# Nanobody substitutions against a GST C-terminal domain

A proline set within a helix lay at the centre of the site on this target, a GST C-terminal domain-containing protein from Zhongshania marina. The binder was a 114-residue nanobody. All structures and outcomes described here were computed, and none was measured in an experiment.

Target sequence: MHYLSLQIINWAGFVERLLFFEQYSHEPYIATLRFWISILKDKQANLSQIEQRMPLGYAALNVMESHLKDRDFFAGNAYSVADIALYAYTHVAEEGEYDLSTYKHIKRWFSRIESQAAYMPIVKI

Starting nanobody: DVQLQESGGGLVQAGGSLRLSCAASGSLIFSQLAGWWRQAPGKEREFVARIKKNGKTRLADSVKGRFTISIDSAENTLALQMNRLKPEDTAVYYCFAPQYGVYWGQGTQVTVSS

This is the structural model for those sequences.
């Protein structure tokens, strides 16, 4: 009984850490570059912030790529809220001038997400 | 297990040239992004230049037309060619590259005398 309870708690804690990764280590660098470059179209006014954040955005993508090397989804073998949260800005990261060409595991993961029965493209605001 | 080491700094007269190099050791290849920042005494670090895997570059306006950034894939080294140097280019120059965080070199001093 303790091992089953620990597995459920450990899995929920793992999903929570992935959501914290998205909020604090991923979104501030991926979503913000997309916002300045493609939404506001005011790249020139934000060049210092863009160049400051871009290396950290690539660091986040590298963490994702390494994590997905041996996993179909972020929290294991099943689609979860962790995948939804990370997919939201990762799949449009090229709108922030991130080059995704080297990220094979991320790109295979896009295909897995996009093949879910209830998938709908995220509408750009 | 990744270290970045700059070289090529020194003293040069205004109008002169220097070529900085940054070598990566361990498993890091300059594969997604690499570049240079600089810090003059009493100032915050400022962006100088970066290059992406696809070859696209950006340079700070203050060095555009004078500096060129490149990667030598065979040597796994990052270079900054600095031409028509000015006294305001005097700074410690740091290379950087991302992996699971952002890695920085120890810095190389560039001093431009008038």
């Amino acid at each position: 009984m303790h091992y089953l309870s620990l597995q459920i708690i450990n899995w929920a804690g793992f999903v929570e850490r992935l959501l914290f990764f998205e909020q604090y280590s991923h979104e501030p660098y991926i979503a913000t570059l997309r916002f300045w470059i493609s939404i506001l179209k005011d790249k020139q006014a934000n060049l210092s912030q863009i160049e400051q954040r871009m290396p950290l955005g690539y660091a986040a993508l590298n963490v994702m790529e390494s994590h997905l090397k041996d996993r179909d989804f972020f929290a294991g073998n099943a689609y979860s809220v962790a995948d939804i949260a990370l997919y939201a800005y990762t799949h449009v990261a090229e709108e922030g001038e991130y080059d995704l060409s080297t990220y094979k595991h991320i790109k295979r993961w896009f295909s897995r997400i996009e093949s879910q029965a209830a998938y709908m493209p995220i509408v750009k605001i | 297990d990744v270290q970045l080491q700059e070289s090529g700094g020194g003293l040069v007269q205004a109008g002169g040239s220097l070529r900085l190099s940054c070598a990566a050791s361990g498993s890091l290849i300059f594969s997604q992004l690499a570049g240079w920042w600089r810090q003059a005494p009493g100032k915050e670090r400022e962006f100088v230049a970066r290059i992406k895997k696809n070859g696209k570059t950006r340079l700070a306006d203050s060095v555009k037309g004078r500096f060129t950034i490149s990667i030598d894939s065979a040597e796994n080294t990052l270079a900054l060619q600095m031409n028509r140097l000015k006294p305001e280019d005097t700074a410690v120059y740091y290379c950087f590259a991302p992996q699971y965080g952002v890695y920085w070199g120890q810095g190389t001093q560039v001093t431009v005398s008038s």

Numbering runs sequentially along each chain, without an antibody scheme. The proline, target P55, formed a nonpolar patch with M54, L56, Y58 and A59. Target E51 flanked it on one side and N62, V63 and S66 on the other, with the E97–Y103 loop alongside.

Each mutant carried two nanobody substitutions and was compared with the working design, initially the starting sequence. Only a mutant predicted to improve on that design replaced it.

## R58K and Y100W

This mutant was predicted to destabilize the complex severely. Binder R58, in CDR2, had packed against target L47 and formed a salt bridge with E51, despite the like charge of K43 nearby. Binder Y100, in CDR3, had rested on target N62, V63 and S66. No reliable pose emerged to show how the replacements sat.

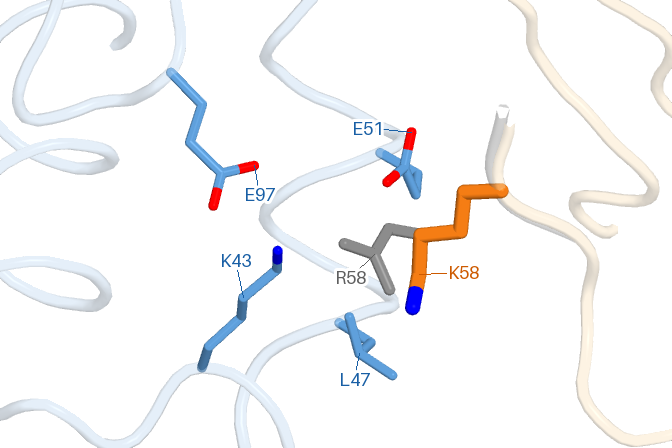
R58K overlaid on the earlier pose near target K43, L47 and E51, with the old side chain gray, the new one orange and target residues blue. Here and below, any dashes link polar atoms that lie close in one sampled model; some don't hold up in repeat predictions, and the text doesn't count them.

## L33Y and F96M

These substitutions were predicted to leave stability about unchanged and were not kept. In CDR1, tyrosine retained the leucine's packing on target M54, P55 and Y58 and added hydrogen bonds to the side chain and backbone of E51. In CDR3, methionine covered target P55 as phenylalanine had. The extra bonds brought no net benefit, perhaps because burying polar groups costs them their contact with water.

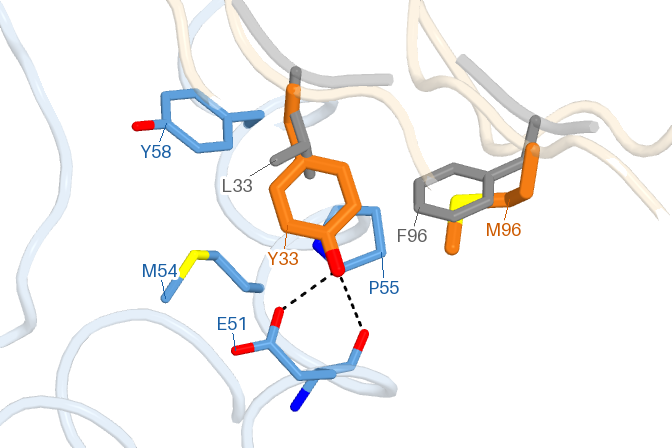
L33Y and F96M beside target E51, M54, P55 and Y58.

## Q32S and G101L

A large destabilization was predicted, and the mutant could not be placed with confidence. Binder Q32, in CDR1, had lain against target Y58 and Y103 and hydrogen-bonded to N62, a reach that serine probably lacked. Binder G101, in CDR3, had only grazed target A59, but leucine may have crowded the loop.

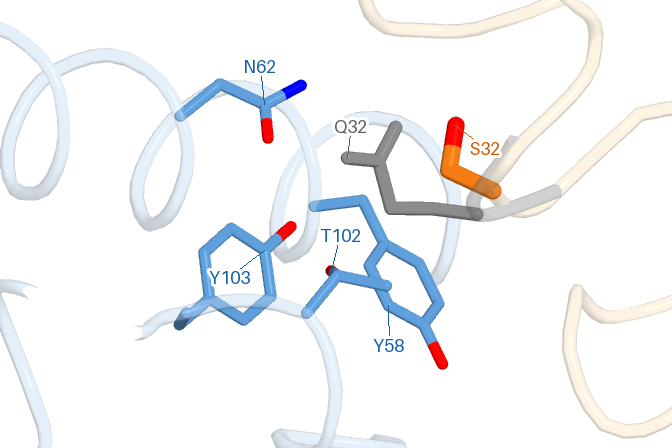
Q32S overlaid on the earlier pose near target Y58, N62 and Y103.

## Q32D and R58A

Together these were predicted to destabilize the complex greatly, leaving its arrangement uncertain. Aspartate put a shorter, charged side chain where glutamine had met the target's two tyrosines. Alanine removed a salt bridge partner of target E51. Either could have accounted for the loss.

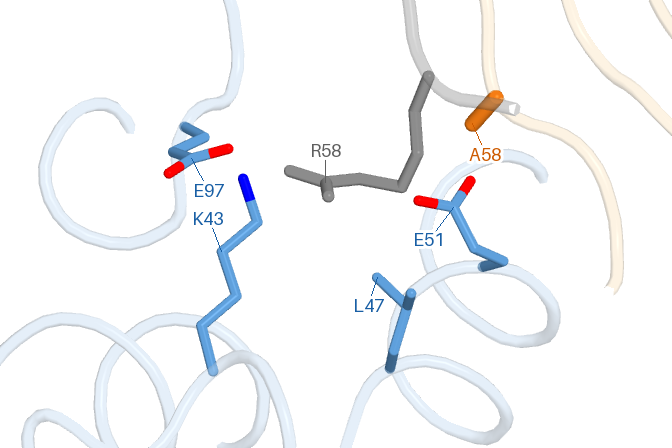
R58A with target K43, L47 and E51.

## R50F and Y100P

The prediction was a sharply destabilized complex with no dependable pose. Binder R50, in CDR2, had supplied the other salt bridge to target E51, which phenylalanine cannot form. Proline removed the ring lying on target N62, V63 and S66 and may also have constrained CDR3.

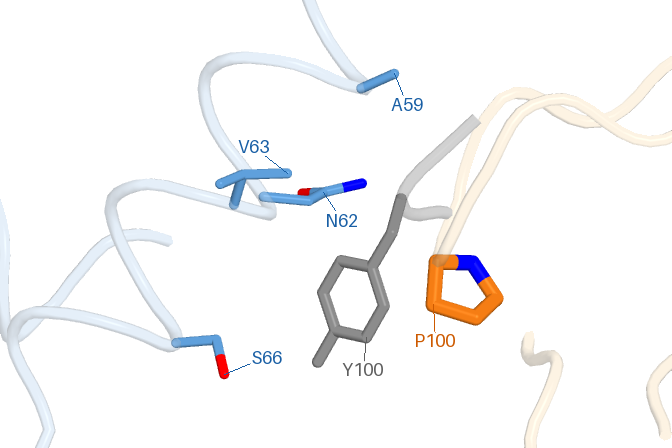
Y100P overlaid on the earlier pose near target N62, V63 and S66.

## P98L and G101N

This pair was predicted to destabilize the complex heavily. Binder P98, in CDR3, had fitted against target P55, Y58 and A59. Replacing both a rigid proline and a flexible glycine may have reshaped the loop, although no trustworthy structure was available to confirm it.

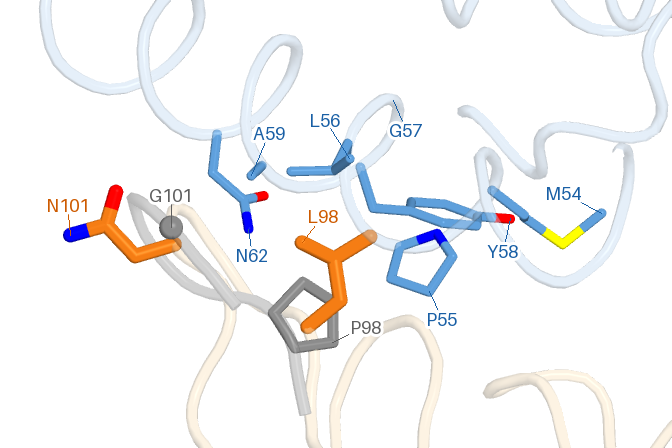
P98L and G101N overlaid on the earlier pose near target P55, Y58 and A59.

## K53Y and R58H

The complex was predicted to be far less stable, and its geometry was unresolved. Binder K53, in CDR2, had leaned on target T102, where tyrosine brought more bulk. Histidine, shorter than arginine and mostly neutral, was probably a poor partner for target E51.

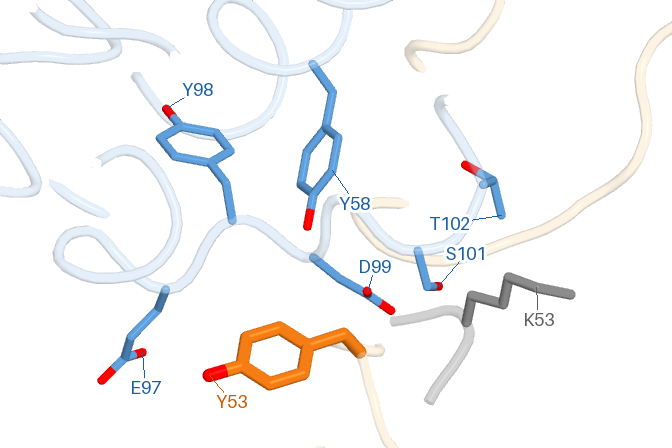
K53Y overlaid on the earlier pose near target D99 and T102.

## L33G and G101T

Strong destabilization was predicted for this mutant, which had no convincing pose. Glycine removed the side chain covering target M54, P55 and Y58, presumably exposing that patch. Threonine added a branched side chain close to target A59.

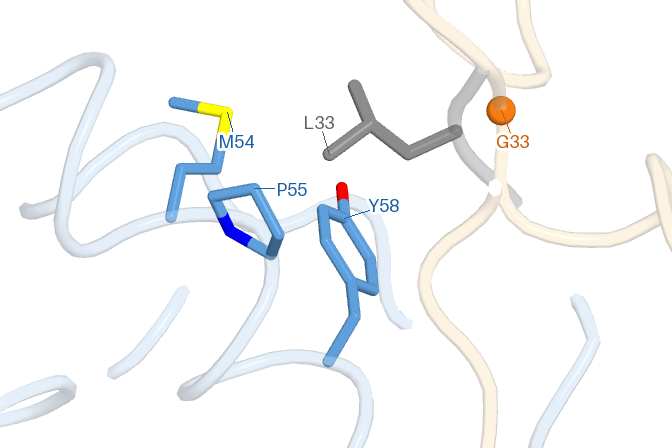
L33G overlaid on the earlier pose near target M54, P55 and Y58.

## L33F and V102L

These substitutions were predicted to destabilize the complex drastically, with no reliable placement. Binder L33 and the CDR3 residue V102 had both packed on target P55, with V102 also touching L56. Enlarging both may have overfilled the space, since tyrosine at binder position 33 had been accommodated alongside valine.

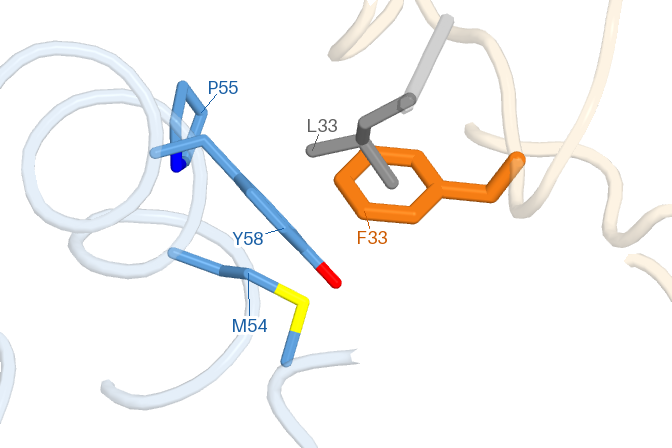
L33F with target M54, P55 and Y58.

## K52Q and Y100E

This mutant was predicted to stabilize the complex and became the working design. In CDR2, binder K52 had packed on target M54 and hydrogen-bonded to the backbone of E97. Glutamine kept that bond and exchanged the packing for a hydrogen bond to target Y58. Glutamate at binder position 100 still lay against target N62 and V63 and now hydrogen-bonded to S66.

Nearby, binder R50 gained packing on target E51 and M54, and binder Q32 bonded to target T102. Binder R58 lost its packing on target E51 but kept the salt bridge. Better-matched polar groups plausibly explained the gain, though neither substitution was tested alone.

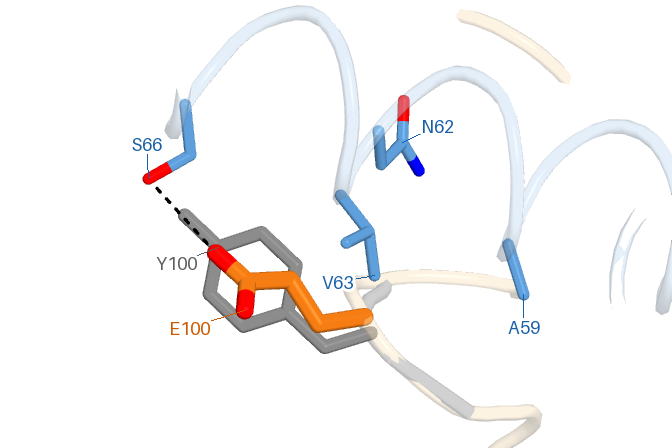
Y100E with target N62, V63 and S66.

## Q32N and E100P

Relative to the new working design, these were predicted to destabilize the complex severely. Asparagine lost the glutamine's contacts with target Y58, Y103 and T102 and only brushed D99. Proline lost the bond to target S66 and scarcely reached N62. The nanobody shifted, drawing binder L33 off target M54 and P55, and a new salt bridge from binder R58 to target E97 evidently did not compensate.

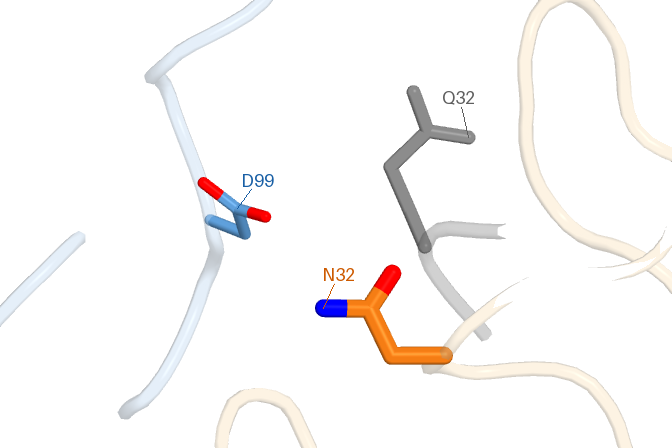
Q32N near target D99, with the earlier binder overlaid on the new pose.

## R50K and P98A

Although chemically modest, this pair was predicted to destabilize the complex greatly. Binder R50 had by now been bridging target E51 and E97 while packing on M54, and lysine retained only E51. Alanine kept target P55 and made a backbone hydrogen bond to N62, but lost Y58 and A59. Binder Q52 and N54 also released target E97 and D99, suggesting that CDR2 had loosened from the target loop.

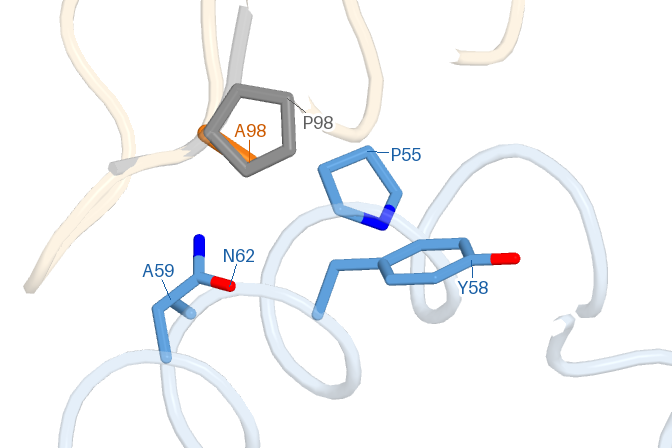
P98A with target P55, Y58, A59 and N62.

## L33F and R58K

The mutant was predicted to destabilize the complex, though less severely. Phenylalanine preserved the leucine's contacts with target M54, P55 and Y58, whereas lysine lost the salt bridge and made only glancing contact with target L47 and E51. Binder R50 also lost target E97, and binder E100 lost target N62. The missing salt bridges seemed the likelier cause.

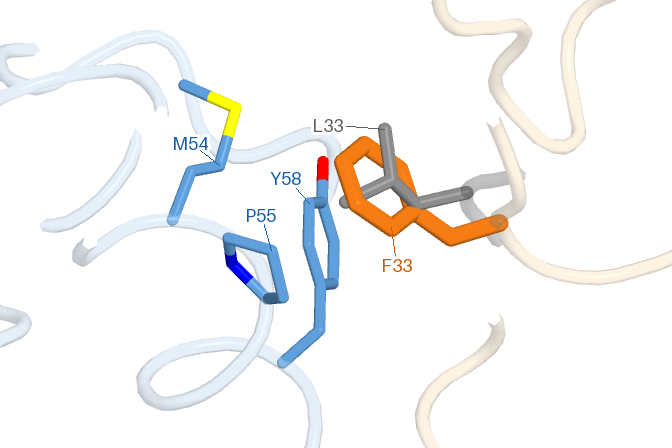
L33F beside target M54, P55 and Y58.

## F96M and V102P

A less stable complex was predicted here too. Both new side chains kept the old contacts, methionine with target P55 and proline with P55 and L56. However, the framework residue W37 moved from target E51 and Q52 onto P55, and binder R50 lost its bridge to target E97. F96M had appeared in a neutral mutant, which cast suspicion on the proline without isolating it.

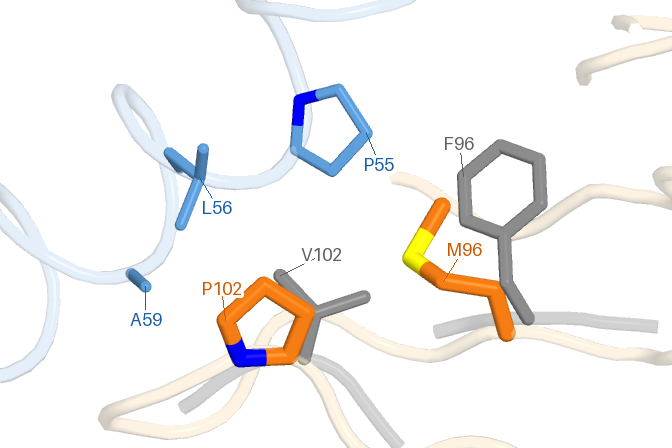
V102P and F96M with target P55, L56 and A59.

## R58K and P98D

These were predicted to destabilize the complex heavily, and no credible pose was found. Aspartate introduced a charge where proline had met target P55, Y58 and A59, probably a costly place to bury one. Lysine may again have fallen short of target E51.

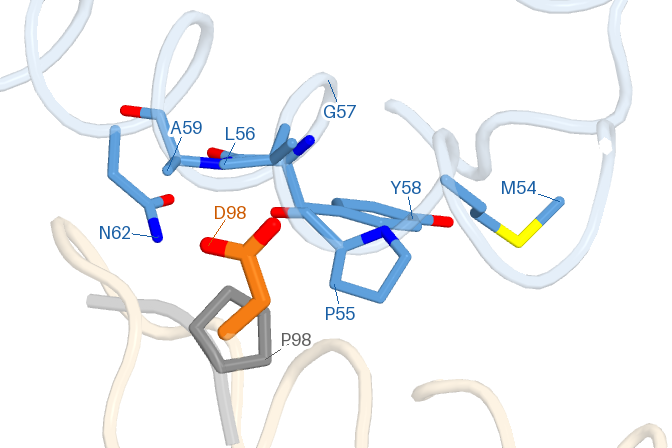
P98D overlaid on the earlier pose near target P55, Y58 and A59.

## R58V and E100A

The prediction was a major destabilization with an uncertain pose. Valine could not form a salt bridge with target E51, nor could alanine's side chain hydrogen-bond to target S66. The mutant thus removed a polar anchor from each end of the site.

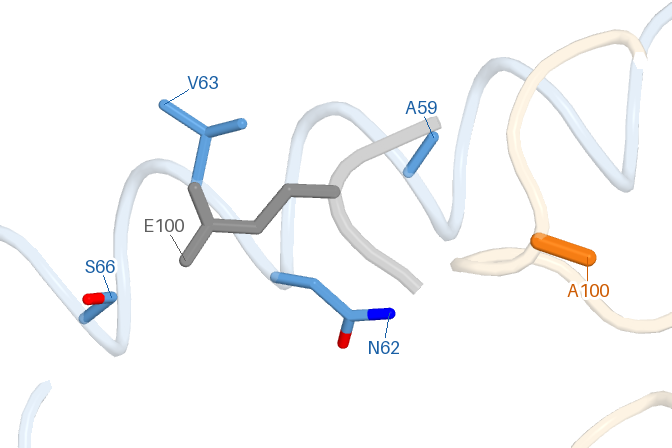
E100A overlaid on the earlier pose near target N62, V63 and S66.

## R50P and N54G

This pair was predicted to destabilize the complex sharply and gave no dependable structure. Proline removed the charge linking target E51 and E97, while glycine removed the CDR2 side chain resting on target D99. Both may also have disturbed the binder's backbone.

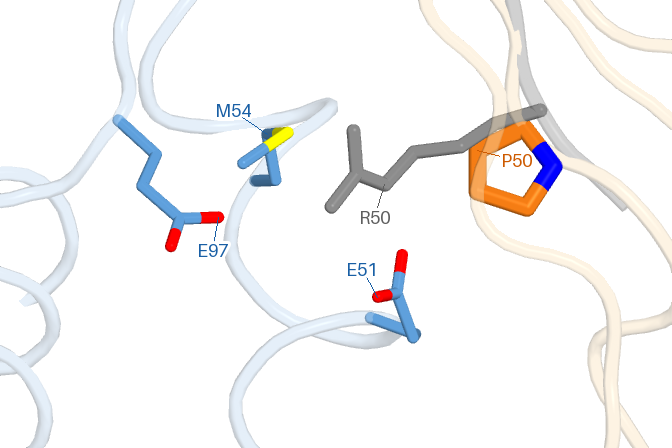
R50P overlaid on the earlier pose near target E51, M54 and E97.

## L33G and F96I

A far less stable complex was predicted, again without a reliable placement. Both original residues had covered target P55. Removing one side chain and making the other smaller and branched probably left the patch poorly filled.

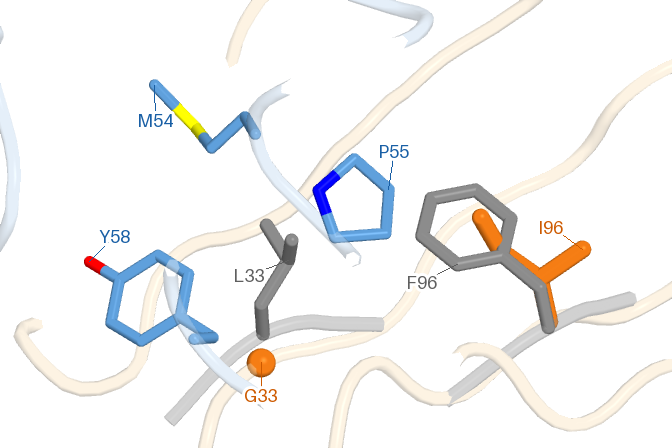
L33G and F96I overlaid on the earlier pose near target M54, P55 and Y58.

## Q32R and K53G

These substitutions were predicted to stabilize the complex and were kept. Arginine retained the glutamine's packing on target Y58 and Y103 and its hydrogen bond to T102, and added bonds to N62 and the T102 backbone. Glycine gave up the lysine's contact with target T102 and only skimmed D99, while binder E100 lost its packing on target N62. Arginine's length and multiple donors plausibly suited this polar edge, and glycine may have made room, but their effects were not separated.

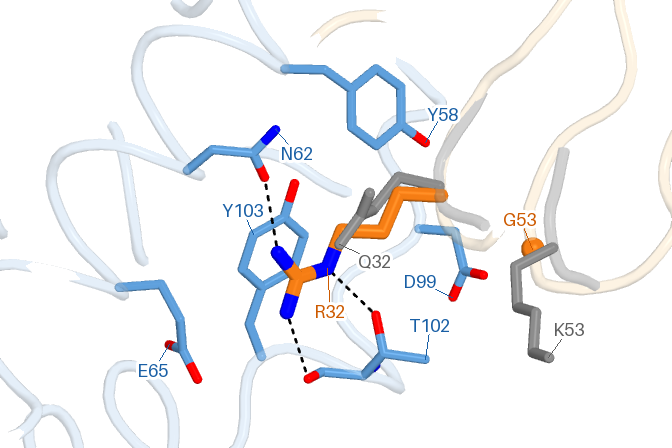
Q32R and K53G with target Y58, N62, D99, T102 and Y103.

## The resulting design

The best design carried Q32R, K52Q, K53G and Y100E. It was predicted to form a more stable complex than the starting nanobody, with a confidently modelled interface.

Final nanobody: DVQLQESGGGLVQAGGSLRLSCAASGSLIFSRLAGWWRQAPGKEREFVARIQGNGKTRLADSVKGRFTISIDSAENTLALQMNRLKPEDTAVYYCFAPQEGVYWGQGTQVTVSS

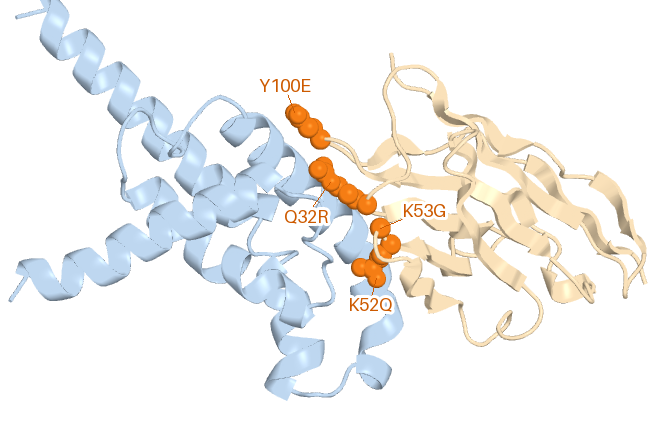
The whole complex, with the target pale blue, the nanobody pale orange and side chains differing from the start as orange spheres.

## What the target wanted

The predictions favored close nonpolar packing around target P55, supplied by binder L33, F96, P98 and V102. Tyrosine at 33 with methionine at 96 was tolerated. They also favored arginine at binder positions 50 and 58, both pairing with target E51 and the former reaching E97, with framework W37 and F47 packed alongside.

At the edges, the favored side chains were long hydrogen-bonding ones: binder R32 against target Y58, Y103, N62 and T102, binder Q52 toward target Y58 and the E97 backbone, and binder E100 toward target S66. Binder N54 held target D99, and position 53 needed no side chain in the presence of R32.

The changes to avoid were replacing R50 or R58, even with lysine, shortening position 32, removing the side chain at 33, and altering P98, G101 or V102. Every mutant containing one of these was predicted to destabilize the complex, although each carried a second substitution that could have shared the responsibility.